# Nanobody substitutions against an HTH cro/C1-type domain-containing protein

The target was an HTH cro/C1-type domain-containing protein from Pseudomonadota.

Target sequence: MNALTNIQYINNEQGVPAFAVMPIATLNWLKEKANFSDPIETGIPESVAKLALLNDYSALRAWREHLGLTQAEVASRLGISQAAYSQHENSQTLRKSTRIKIATALGINSAQLDF

Starting nanobody, numbered sequentially along the chain: QWQLVESGGGLVQAGGSLRLSCTASGRTVRIYSGGWYRQTAGNEREWVAYILSDGRTIYADSVKGRFTISRDNAKNTVYLQMNSLKPEDTAVYYCAAVLRRLGNRDRGVNGRSWGQGTPVTVSS

None of these binders was made or assayed; all structures and binding effects were computed predictions.

## Step 1: p.Asp54Ser

The substitution p.Asp54Ser yielded a binder predicted to grip the target less firmly than the starting design, which remained the current lead. Asp54, in CDR2, had no consistent target contact, and the serine variant could not be placed reliably, so contacts did not explain the loss.

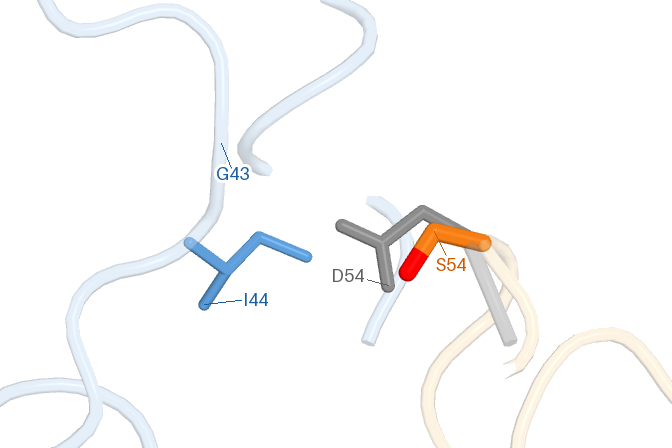
Binder p.Asp54Ser overlaid on the earlier pose, with the old side chain gray, the new one orange, and target Gly43 and Ile44 blue. In every panel, a dashed line is a polar contact in that particular model; the text goes by what most predictions agree on, which may be fewer bonds.

## Step 2: p.Ser33Tyr

In predicted binding, p.Ser33Tyr underperformed the current lead and was dropped. Ser33, in CDR1, had rested against target Phe115, whereas the tyrosine variant had no dependable bound arrangement. The site may have lacked room for a ring.

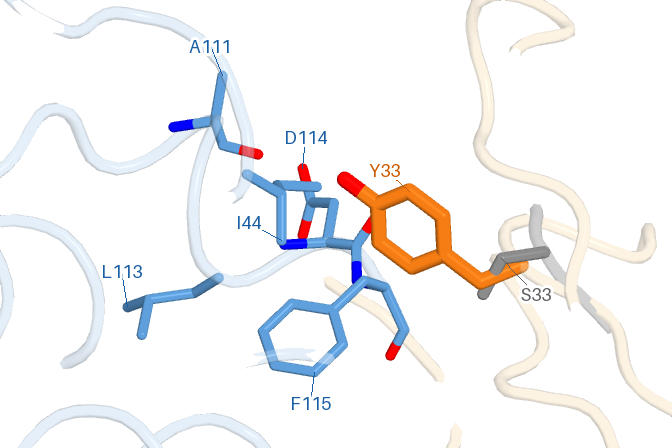
Binder p.Ser33Tyr overlaid on the earlier pose, near target Ile44, Asp114 and Phe115.

## Step 3: p.Arg112Met

The p.Arg112Met variant's predicted affinity was roughly maintained, and the current lead stayed. In CDR3, Arg112 had formed a salt bridge with target Asp56 and hydrogen bonds to the backbone of target Ala52 and Tyr57. Methionine only grazed target Leu53, and binder Tyr37 lost its hydrogen bond to that residue. New bonds from binder Ser33 and Tyr50 to the target's Phe115 backbone may have compensated.

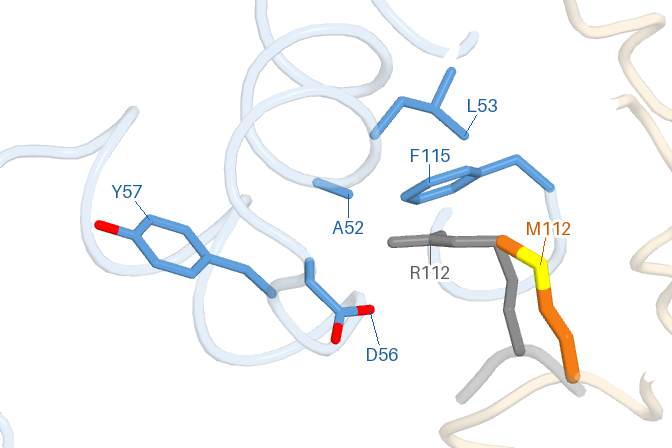
Binder p.Arg112Met with target Ala52, Leu53, Asp56, Tyr57 and Phe115.

## Step 4: p.Tyr32Asn

Given p.Tyr32Asn, binding was expected to improve, and the variant became the current lead. The CDR1 tyrosine had packed against target Asp114; the smaller asparagine merely brushed it and neighboring Phe115. Binder Trp114 lost its packing on target Asp56, but binder Arg100 no longer sat close to target Arg99. Relief of that charge repulsion may have contributed to the gain.

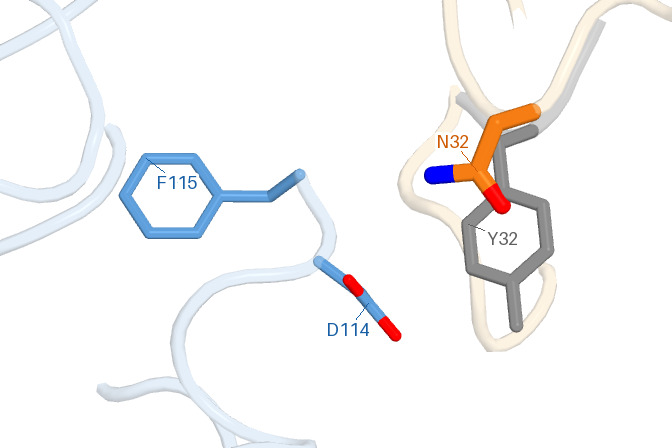
Binder p.Tyr32Asn with target Asp114 and Phe115.

## Step 5: p.Arg112Leu

With p.Arg112Leu, the modelled grip was weaker than the current lead's, so arginine stayed. Leucine gave up the salt bridge and the bonds to the target backbone, scarcely reaching target Asp56. Binder Ser33 and Tyr50 gained the same bonds as in step 3, so those alone could not explain why methionine was tolerated. Perhaps the branched leucine fitted less readily.

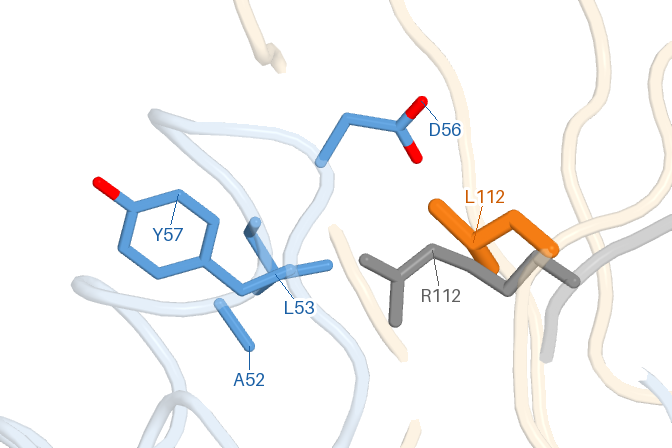
Binder p.Arg112Leu with target Ala52, Leu53, Asp56 and Tyr57.

## Step 6: p.Asn32Ser + p.Asp106Ile + p.Gly108Ala

The set p.Asn32Ser + p.Asp106Ile + p.Gly108Ala fell far below the current lead in predicted binding and was discarded. Binder Asn32 had touched the target only lightly, while CDR3 Asp106 and Gly108 had paired backbone to backbone with target Lys96 and Leu94, respectively. The variant gave no trustworthy complex. That pairing may have been disturbed, but no single substitution could be blamed.

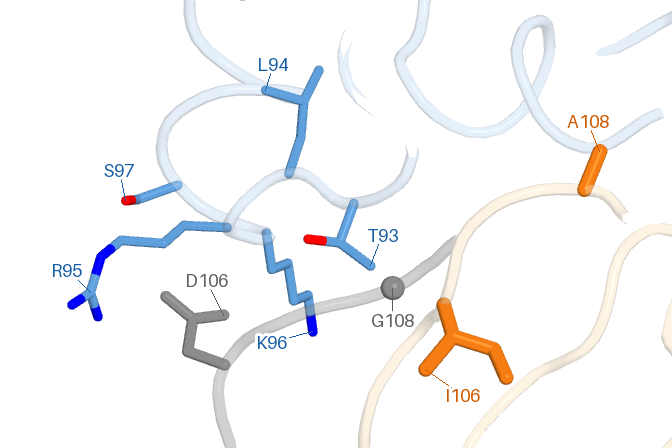
Binder p.Asp106Ile + p.Gly108Ala overlaid on the earlier pose, along target Thr93 to Ser97.

## Step 7: p.Ser53Tyr + p.Ile58Thr + p.Asp106Gln

Computed affinity decreased sharply for p.Ser53Tyr + p.Ile58Thr + p.Asp106Gln, which was not kept. In CDR2, Ser53 had bonded to the target's Asp114 backbone and Ile58 had lain against target Glu46 and Leu53; CDR3 Asp106 had engaged target Lys96. The variant could not be positioned with confidence. Crowding at position 53 and reduced hydrophobic packing at 58 were plausible causes, though neither was isolated.

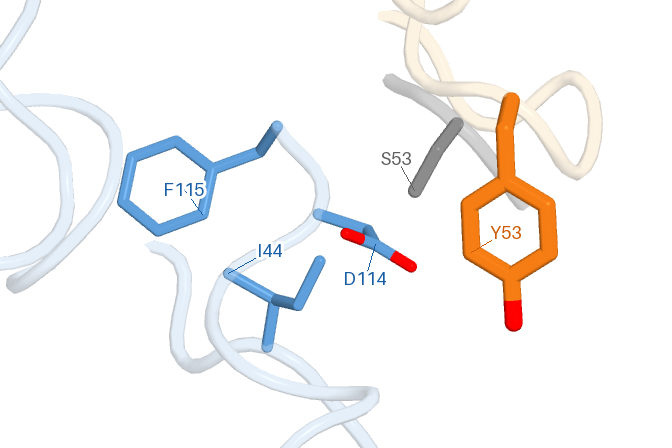
Binder p.Ser53Tyr overlaid on the earlier pose, near target Ile44, Asp114 and Phe115.

## Step 8: p.Arg107Trp

Given p.Arg107Trp, expected binding was essentially unaltered, and the current lead stood. CDR3 Arg107 had hydrogen-bonded to target Thr93 and leaned on target Leu94 and the similarly charged Arg95. Tryptophan simply packed against Thr93, while binder Gly111 gained a backbone bond with target Gln92. Gains and losses apparently balanced.

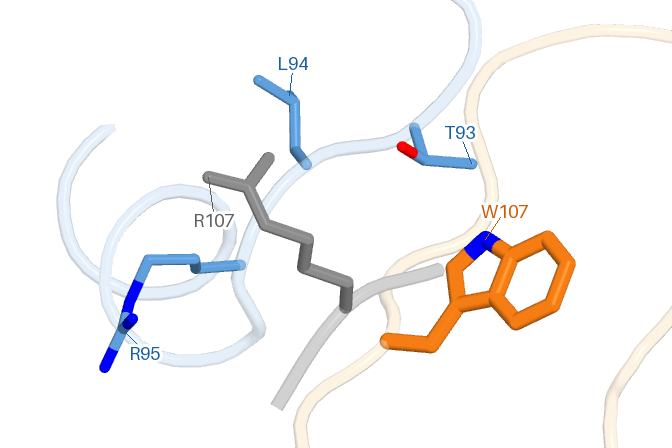
Binder p.Arg107Trp with target Thr93, Leu94 and Arg95.

## Step 9: p.Gly108Ile

The substitution p.Gly108Ile yielded a binder predicted to hold the target more firmly, and it became the current lead. Isoleucine preserved glycine's backbone hydrogen bond with target Leu94 and added packing against target Lys96 and Arg99, although binder Asn110 stopped packing on target Gln92. Lysine and arginine have long hydrocarbon stems beneath their charges, which probably suited a hydrophobic neighbor.

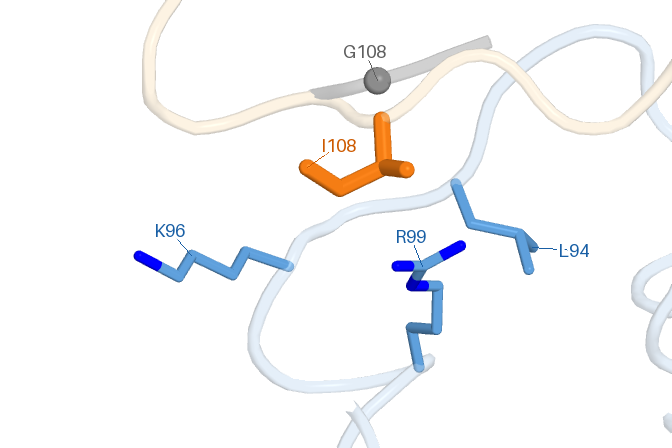
Binder p.Gly108Ile with target Leu94, Lys96 and Arg99.

## Step 10: p.Ser33Trp

In the predictions, p.Ser33Trp underperformed the current lead by a wide margin and was set aside. Serine had sat against target Phe115; with tryptophan, no convincing binding mode emerged. Together with step 2, this suggested a space too tight for aromatic side chains.

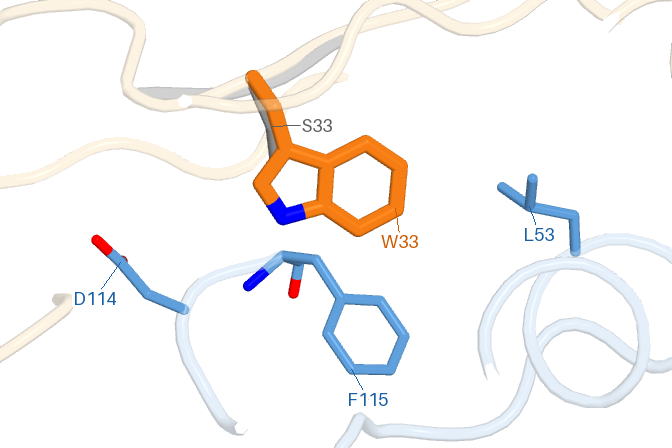
Binder p.Ser33Trp overlaid on the earlier pose, near target Leu53, Asp114 and Phe115.

## Step 11: p.Arg107Val + p.Ile108Trp + p.Gly111Arg

Predicted affinity increased with p.Arg107Val + p.Ile108Trp + p.Gly111Arg, and all three CDR3 substitutions entered the current lead. Val107 packed against target Thr93, giving up arginine's hydrogen bond but also its charge near target Arg95. Trp108 retained isoleucine's contacts and also reached target Asp114. Where Gly111 had made no lasting contact, Arg111 lay along target Asn90, Ser91 and Gln92, its backbone hydrogen-bonding to Gln92. Broader packing and less repulsion may both have helped, but the credit belonged to the set.

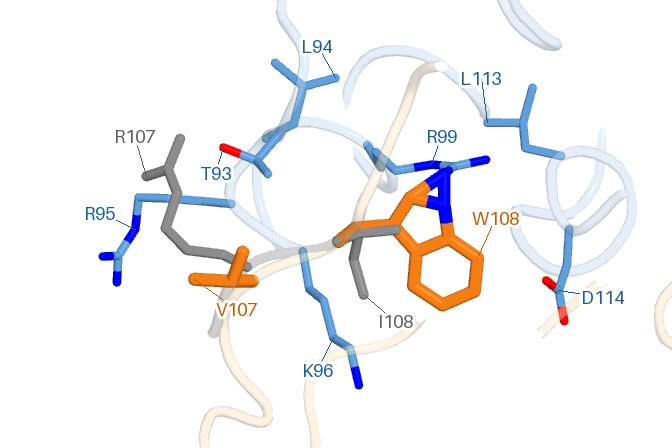
Binder p.Arg107Val + p.Ile108Trp with target Thr93 to Lys96, Arg99 and Asp114.

## Step 12: p.Arg111Gln

With p.Arg111Gln, binding was expected to stay about the same, so arginine was retained. Glutamine lost the hydrogen bonds to target Gln92 but still packed there and bonded to the target's Asn90 backbone. Binder Trp108 also gained contact with target Leu113. A positive charge at position 111 therefore seemed dispensable.

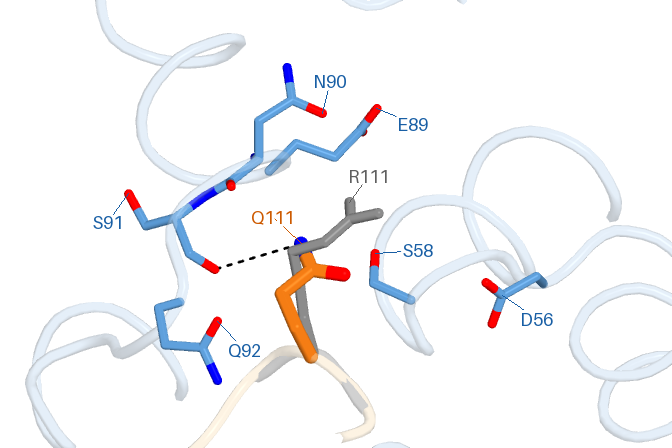
Binder p.Arg111Gln with target Asp56, Ser58 and Glu89 to Gln92.

## Step 13: p.Arg112Ala

The substitution p.Arg112Ala gave a far weaker predicted grip than the current lead and was rejected. Alanine kept none of arginine's bonds to target Ala52, Asp56 and Tyr57, and binder Trp114 lost its packing on Asp56. Binder Ser33 traded packing on target Phe115 for a hydrogen bond. Across the three replacements, side-chain length and flexibility appeared to matter, although each was tried in a different background.

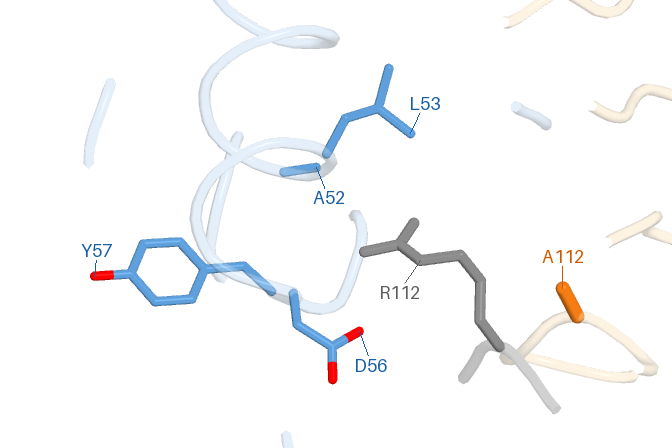
Binder p.Arg112Ala with target Ala52, Leu53, Asp56 and Tyr57.

## Step 14: p.Arg56Gly

In computed binding, p.Arg56Gly approximately matched the current lead and was not adopted. CDR2 Arg56 had hydrogen-bonded to the backbone of target Ile44, whereas glycine made no persistent contact. That bond apparently contributed little overall.

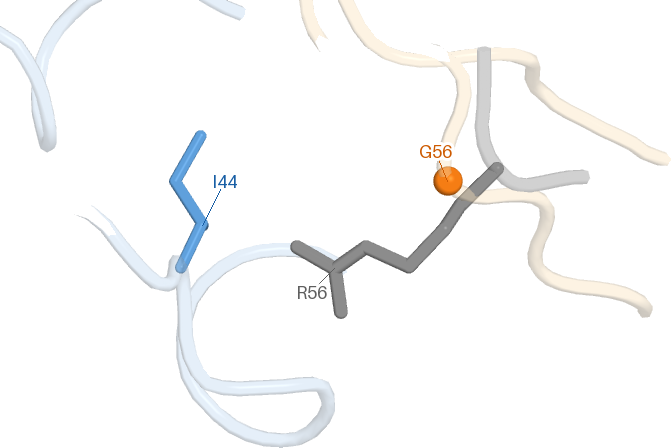
Binder p.Arg56Gly with target Ile44.

## Step 15: p.Val109Ser

The p.Val109Ser variant's modelled affinity increased, making it the current lead. In CDR3, valine had only skimmed target Gln92, Thr93 and Arg99, and serine just skimmed the first two. These contacts did not explain the gain; a small polar residue may have better suited the loop.

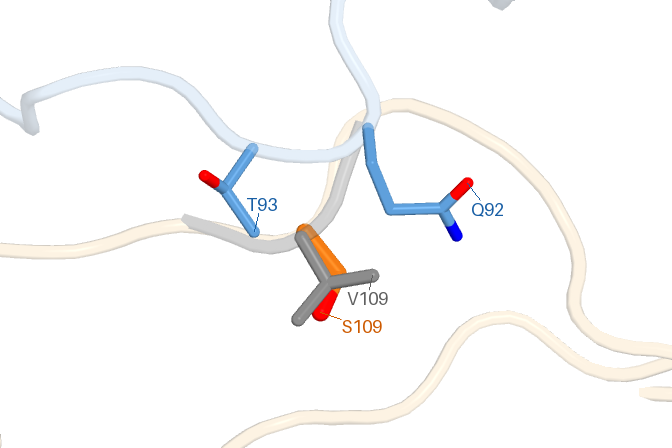
Binder p.Val109Ser with target Gln92 and Thr93.

## Step 16: p.Tyr50Asp + p.Val107Leu + p.Arg111His

Given p.Tyr50Asp + p.Val107Leu + p.Arg111His, expected binding was greatly diminished, and the current lead stayed. CDR2 Asp50 still touched target Leu53, but placed a charge against that hydrophobic residue. Packing at binder position 107 shifted from target Thr93 to Arg95. His111 left target Gln92, instead contacting target Ser58 and the Ser91 backbone. Binder Arg100 also lost its salt bridge with target Asp114. The effects could not be separated.

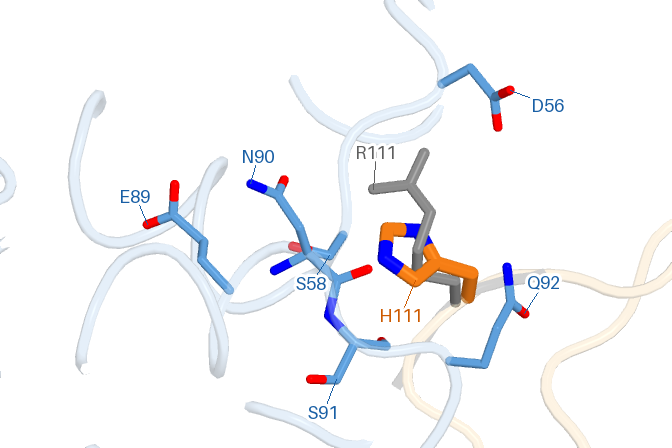
Binder p.Arg111His with target Asp56, Ser58 and Glu89 to Gln92.

## Step 17: p.Arg111Tyr

The substitution p.Arg111Tyr yielded a binder predicted to grip much less firmly than the current lead, and it was dropped. Tyrosine lay against target Gln92 and Thr93 without arginine's hydrogen bonds to Gln92. Binder Asn110 also lost its bonds to the backbone of target His88, Glu89 and Ser91, suggesting that the ring displaced this stretch of CDR3.

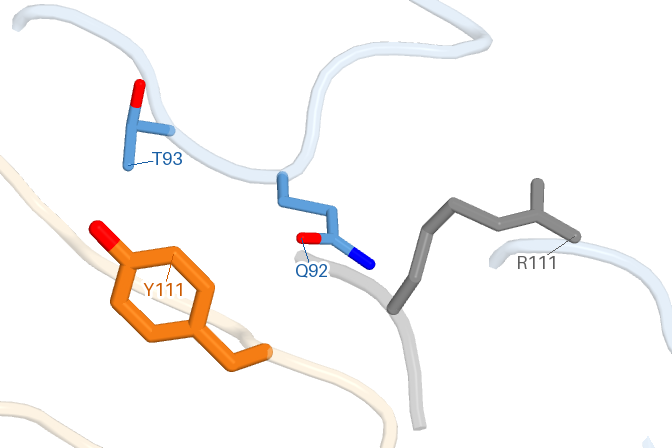
Binder p.Arg111Tyr near target Gln92 and Thr93, with the old binder overlaid on the new pose.

## p.Tyr32Asn + p.Arg107Val + p.Gly108Trp + p.Val109Ser + p.Gly111Arg

The best design overall came from step 15 and carried these five substitutions relative to the start. Its predicted binding was far better than the starting design's, with moderate confidence in the modelled interface.

Final sequence: QWQLVESGGGLVQAGGSLRLSCTASGRTVRINSGGWYRQTAGNEREWVAYILSDGRTIYADSVKGRFTISRDNAKNTVYLQMNSLKPEDTAVYYCAAVLRRLGNRDVWSNRRSWGQGTPVTVSS

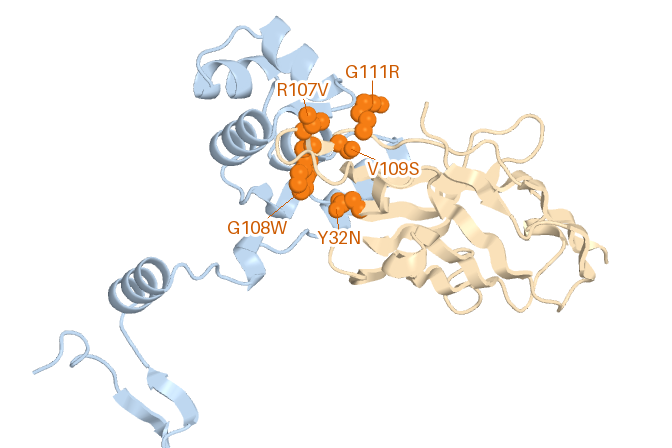
The whole final complex, with the target pale blue, the binder pale orange and side chains that differ from the start as orange spheres.

## What the predictions favored

The predictions favored a CDR3 running along the target backbone, with binder positions 106, 108, 110 and 111 bonding to target Lys96, Leu94 and Gln92, and Asn110 also reaching target His88, Glu89 and Ser91. They preferred a large hydrophobic residue at binder position 108, serine over valine at 109, and a flexible polar one, arginine or glutamine, at 111. Binder Arg100 and Arg112 paired with target Asp114 and Asp56, respectively, although methionine was tolerated at 112.

Binder Tyr37, Trp47, Tyr50 and Ile58 supplied aromatic and hydrophobic packing around target Leu53. Near target Asp114 and Phe115, the favored binder residues were compact and polar: Asn32, Ser33 and, less certainly, Ser53. Binder positions 56 and 107 tolerated losing arginine. The clearest choices to avoid, by prediction, were aromatics at 33, tyrosine at 111, and leucine or especially alanine at 112.